Engineer: The target is a DUF5655 domain-containing protein from Saprospirales.

Target sequence: MCSDRTIDDIFAGKPDNLLLAFDALLTAVMPWEPQTVGAAVHAIVFTNRNAWLVVKPMSKVLDLKFYYDKPLQSPYLHKVGPMYGKKYPHHIRIASEEDLNDDIVDLLRWGFDFGLR

Starting minibinder: SIQNLHFKAFVAEFQIGRVERIVKRKEKKGKNLKKLKSIKKFLKVFKKVLKIIKRIIDEAEENDDEDFDPKEISKKLKEFIKELKKKAKELLSQ

The predicted pose of the binder on its target:
Amino acid sequence: MCSDRTIDDIFAGKPDNLLLAFDALLTAVMPWEPQTVGAAVHAIVFTNRNAWLVVKPMSKVLDLKFYYDKPLQSPYLHKVGPMYGKKYPHHIRIASEEDLNDDIVDLLRWGFDFGLR
Amino acid sequence: SIQNLHFKAFVAEFQIGRVERIVKRKEKKGKNLKKLKSIKKFLKVFKKVLKIIKRIIDEAEENDDEDFDPKEISKKLKEFIKELKKKAKELLSQ
């Protein structure tokens, strides 16, 4: 995870609600240790032992991708992709700070804990 | 820990960018120009101080400084983030 891109470049041209959604996400996961965060080419990557969360601002939503070794079931999952390297990519999409709720944060915590394995 | 200081520095940088975007949009509308000029001055100062803080964190990490105490830096970063969030909320709420 190395990039010269700034946070501003990644959010360029995106609606303000995505910035608020990202702020809510940062607030929710910031207490979880250990981790760091950095900007990649088109995404923001959160790393503990592994890259556990990849946030990609799109035209109308934030795509939140995390991993787990089983396909989780939840109405908040946009999709669960095919297995890759003994783990499944899970996607959650939020468009505003109000879309982030405790159930989504719980799903993200599973991804965080899996990243520490 | 130093990882958490880097995380807080990232959050502060994000908040500066967010406030700058809101200020630019409000300036195009021509409202509250005096208030916006004042906020831009605060942002300039915050950017300078944040650069210094990031250098201090980087030097402590690079040198494996066992005597480095992150408590004061963490407090300053939390204060920056809190103030920047307040400014963004005030600008958006109108």

Analyst: Nothing here is measured; all structures and outcomes are computational predictions.

Engineer: What does Q3S/V11I do in the binder's first helix?

Analyst: It is predicted to bind more weakly. In the baseline, Q3 only grazes the target, while V11 rests against target L26. Isoleucine may crowd that spot, but the variant has no reliable placement, and the edits can't be separated.

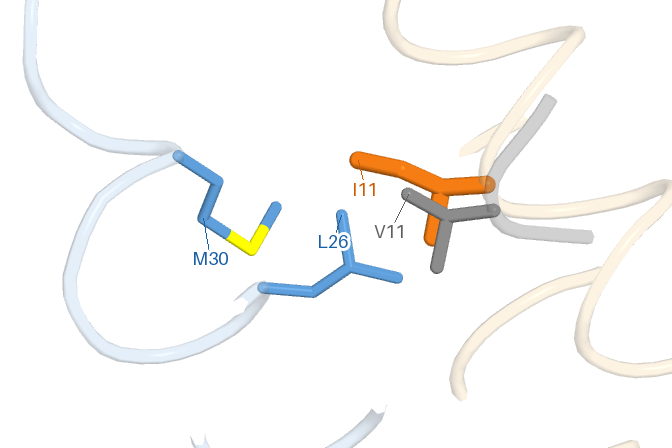
V11I beside target L26 and M30, with the old side chain gray, the new one orange and target residues blue. Here and below, any dashes link polar atoms that lie close in one sampled model; some don't hold up in repeat predictions, and the text doesn't count them.

Engineer: And N4I/F10Y?

Analyst: Predicted affinity decreases, and the binding geometry is uncertain. Isoleucine cannot keep N4's hydrogen bond to target E33, and tyrosine adds a hydroxyl where F10 meets the target's nonpolar I7, F22 and I44. Either could be costly.

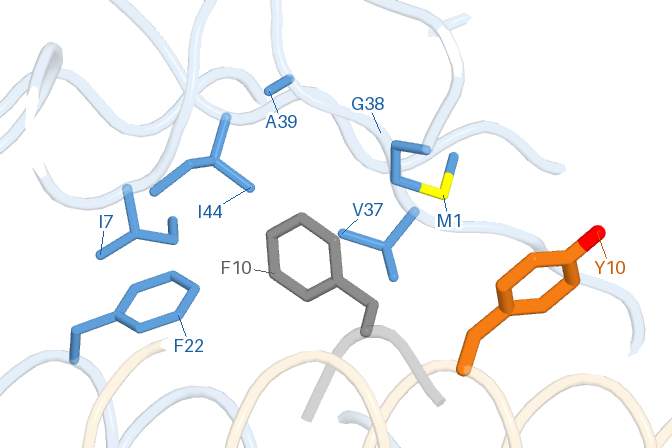
F10Y among target I7, F22, V37 and I44.

Engineer: What about F7W alone?

Analyst: It is far inferior by the score. Binder F7 nestles among target L26, M30, T36, V37 and F46. The variant finds no dependable position, so I can only infer that the larger ring doesn't fit.

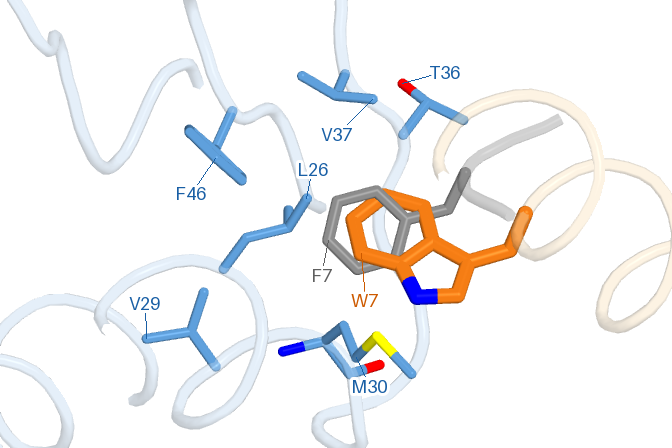
F7W with target L26, M30, V37 and F46.

Engineer: How does Q15D/R21Y fare?

Analyst: It is predicted to bind more weakly, with an uncertain placement. Q15 hydrogen-bonds to target D23, which aspartate would probably repel. R21 hydrogen-bonds to the backbone of target F11 and K14, an arrangement tyrosine is unlikely to reproduce.

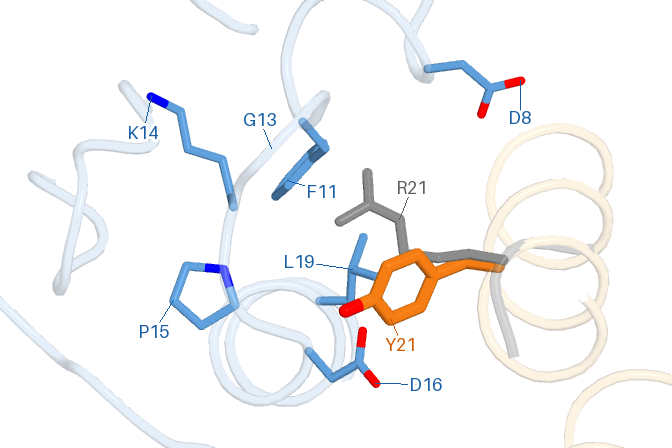
R21Y near target F11, K14 and L19, with the variant laid onto the earlier design's pose.

Engineer: And F7Y/R18I?

Analyst: Predicted affinity falls, and the model can't settle on a complex. Tyrosine would bring a hydroxyl into F7's largely nonpolar site, while isoleucine gives up R18's salt bridge to target D23. Their shares are unknown.

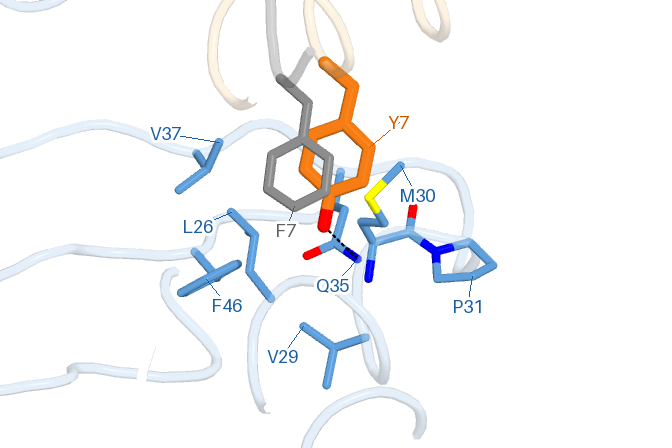
F7Y near target L26, M30, V37 and F46.

Engineer: What happens with H6Y/K78Q?

Analyst: Predicted affinity is essentially unchanged, so the starting design remains the baseline. Either ring at position 6 only brushes target T36, and position 78, in the binder's third helix, makes no lasting contact with either side chain.

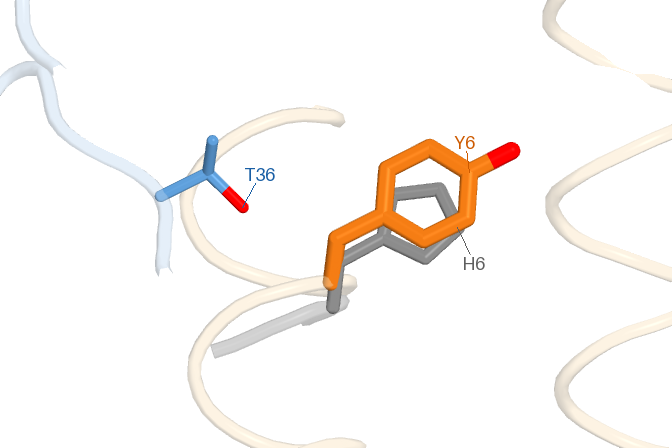
H6Y beside target T36.

Engineer: What about G17L, in the first helix?

Analyst: It is predicted to bind much more tightly and becomes the baseline. Glycine hardly reaches target D8, whereas leucine lies against target I7, D8, F11 and L19. It probably fills an empty, mostly hydrophobic space, and leucine also favors a helix more than glycine does. Elsewhere, binder Q3 gains contact with target T36, while K85 loses its salt bridge to target D23.

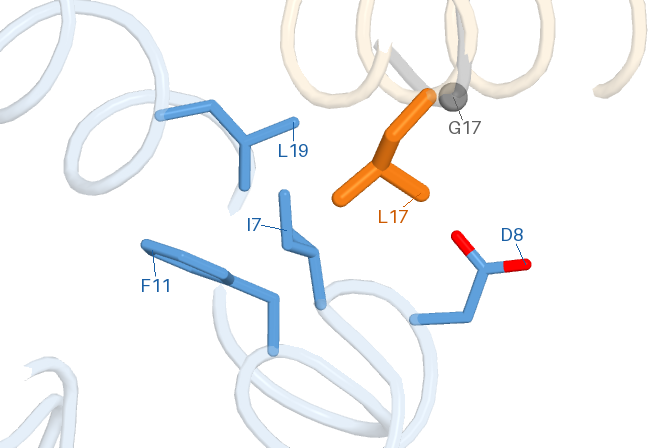
G17L among target I7, D8, F11 and L19.

Engineer: From there, N4A/R21I?

Analyst: Predicted affinity drops sharply. Alanine loses N4's hydrogen bond to target E33. Isoleucine still touches target L19 but forfeits R21's backbone hydrogen bonds and its salt bridge to target D16. Binder L17 also slips off target F11. The lost polar links are a plausible cause, though neither edit is isolated.

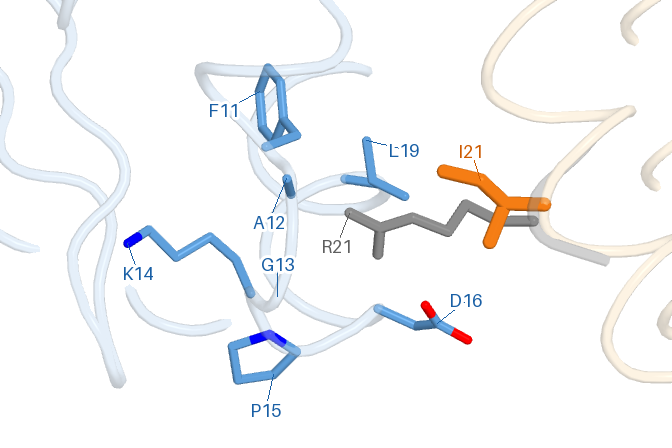
R21I near target F11, K14, D16 and L19.

Engineer: And F10E?

Analyst: That variant is far inferior by the score, with no trustworthy placement. F10 covers target I7, F22, V37, G38 and I44. Glutamate would trade that aromatic cover for a charge on a greasy surface, which is probably expensive.

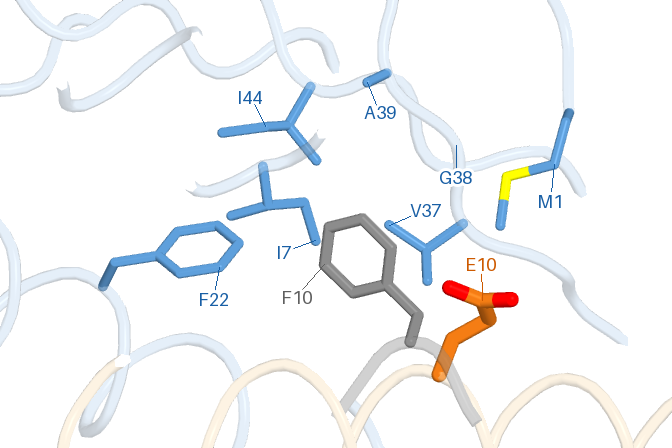
F10E among target I7, F22, V37 and I44.

Engineer: How about Q3F/N4E?

Analyst: It is about level by the score, and the baseline stays. Q3's contact with target T36 becomes a glancing one with phenylalanine. Glutamate replaces N4's hydrogen bond with a like charge near target E33. That looks unfavorable, so this end of the helix may simply be forgiving.

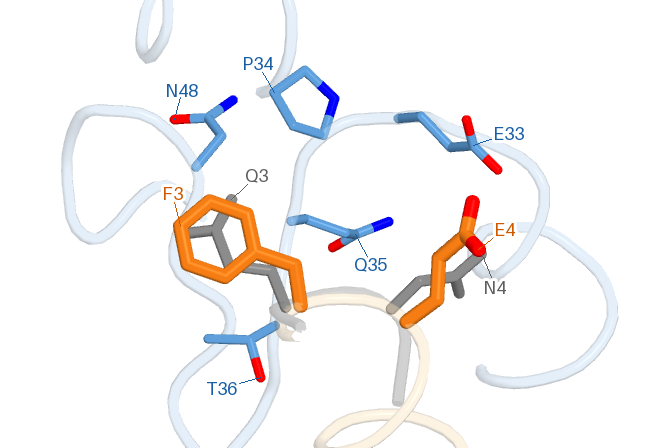
Q3F/N4E beside target E33, P34, Q35 and T36.

Engineer: What does R21K do?

Analyst: It is predicted to bind more weakly. Lysine keeps the positive charge and the contact with target L19, but loses the hydrogen bonds to the backbone of target F11 and K14 and the salt bridge to D16. Arginine's reach and its broad, hydrogen-donating tip seem to matter beyond charge.

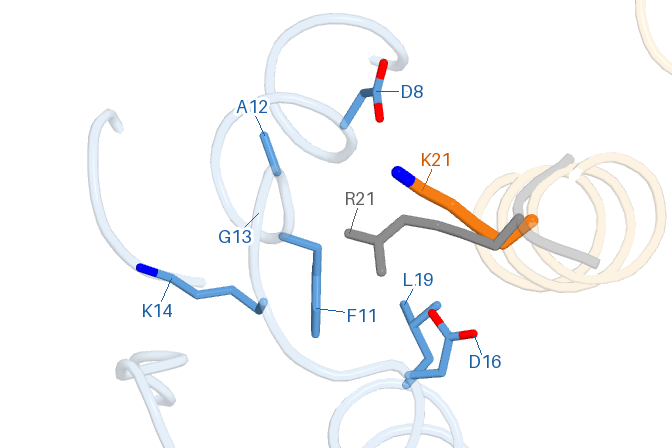
R21K near target F11, K14, D16 and L19.

Engineer: And Q3A/Q15R?

Analyst: Predicted affinity increases, and both edits carry forward. Alanine merely skims target T36, which Q3 leans on. Where Q15 hydrogen-bonds to target D23, arginine lies against it, forms a salt bridge and hydrogen-bonds to target T27. Binder F10 also reaches target L26, and R18 settles against target L19 and L20. The new charge pair is the likelier contributor, but no variant isolates it.

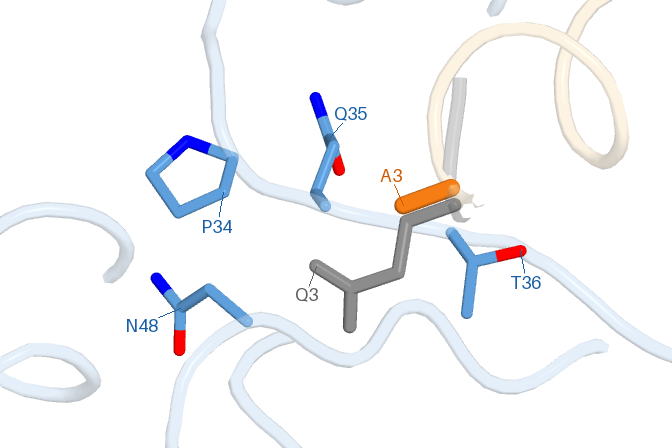
Q3A beside target P34, Q35 and T36.

Engineer: What about F10A?

Analyst: It is predicted to bind far more weakly. The ring's broad hydrophobic contact shrinks to a light touch on target V37, and binder L17 loses target I7. Since alanine adds no charge, this suggests the site needs nonpolar bulk.

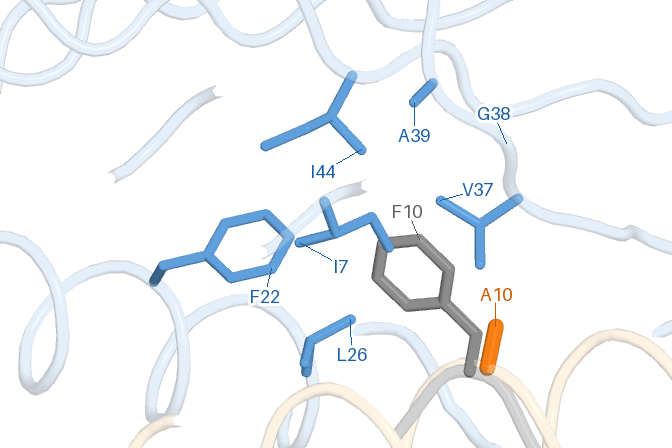
F10A among target I7, F22, L26, V37 and I44.

Engineer: How does F14L/R18L compare?

Analyst: Predicted affinity decreases greatly. Leucine at 14 keeps target F22, D23 and L26 and picks up I7, but loses F11 and L19. Leucine at 18 keeps target L20 and also lets go of L19. Binder K85 regains its salt bridge to target D23, yet the thinner cover around L19 may outweigh that. Either edit could be responsible.

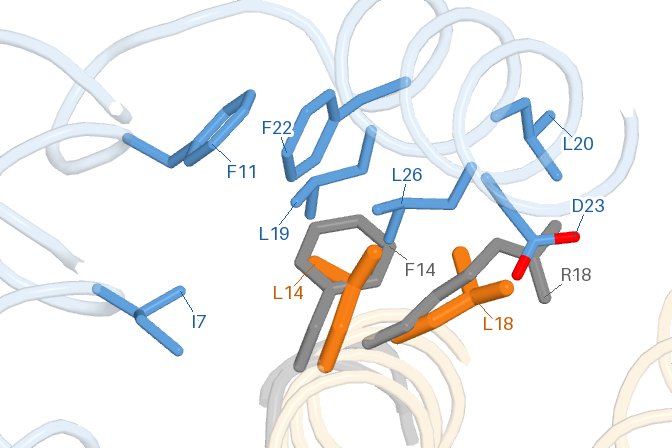
F14L/R18L near target F11, L19, L20, F22 and L26.

Engineer: And R18M?

Analyst: It is superior by the score and becomes the baseline. Methionine keeps arginine's contacts with target L19 and L20 and adds D23, while binder K85 again pairs with target D23. A long, flexible, uncharged chain plausibly suits those leucines, with R15 and K85 supplying the charge for the aspartate.

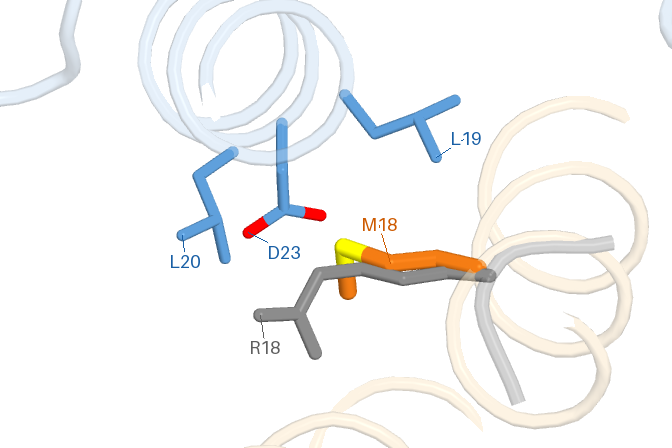
R18M against target L19, L20 and D23.

Engineer: What happens with E13K?

Analyst: Predicted affinity hardly moves, and the baseline holds. Both side chains rest against target I7, presumably through their carbon stems, so the charge seems to matter little.

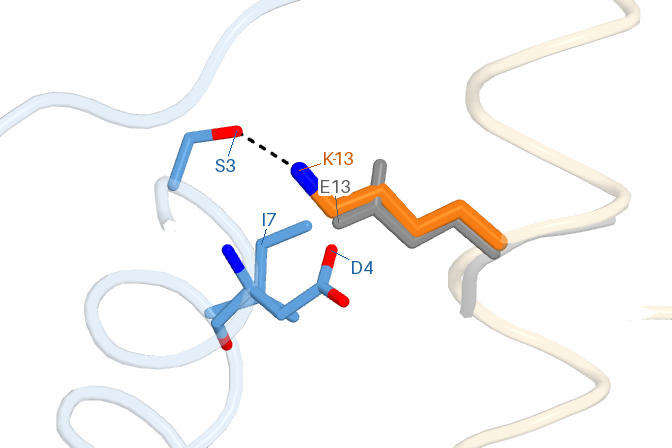
E13K near target S3, D4 and I7.

Engineer: And F7H?

Analyst: It is predicted to bind more weakly. Histidine hydrogen-bonds to the backbone of target M30 and Q35 and still touches M30, but abandons L26, T36, V37 and F46. Binder F10 also loses target F22 and G38. The new hydrogen bonds, and a salt bridge from binder K89 to target E97, apparently don't repay the lost hydrophobic contact.

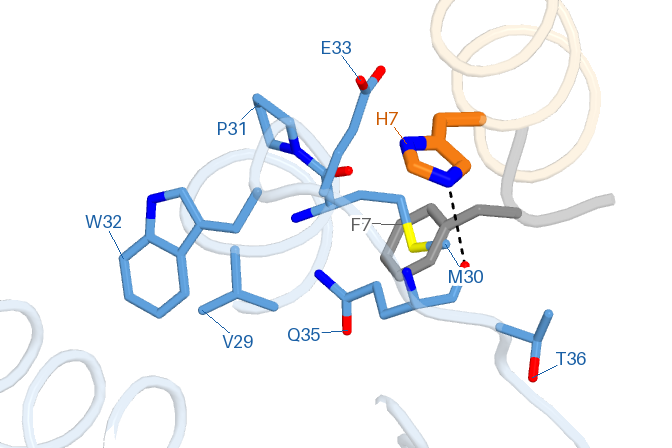
F7H near target M30, Q35 and T36.

Engineer: Which design is best overall?

Analyst: The one carrying Q3A/Q15R/G17L/R18M. It is predicted to bind much more tightly than the starting design, with a confidently modelled interface.

Its sequence: SIANLHFKAFVAEFRILMVERIVKRKEKKGKNLKKLKSIKKFLKVFKKVLKIIKRIIDEAEENDDEDFDPKEISKKLKEFIKELKKKAKELLSQ

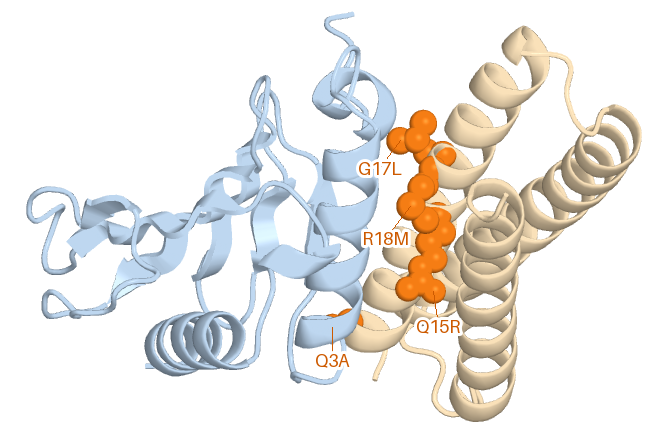
The whole final complex, with the target pale blue, the binder pale orange and side chains that differ from the start as orange spheres.

Engineer: So what does this target want from a binder?

Analyst: The predictions favor a helix with a hydrophobic face: phenylalanines at binder positions 7, 10 and 14, leucine at 17 and methionine at 18. These cover the target's nonpolar surface from I7, F11 and L19 across to L26, M30 and V37. Beside that face, they favor arginine at 21 for the target backbone around F11, and probably arginine at 15 for target D23 and T27. Binder positions 3, 6, 13 and 78 look tolerant.

They disfavor a larger or more polar ring at 7, a small or acidic residue at 10, glycine at 17 and lysine at 21. Leucine at 14 and 18 and aspartate at 15 are also suspect, though the evidence comes only from paired edits.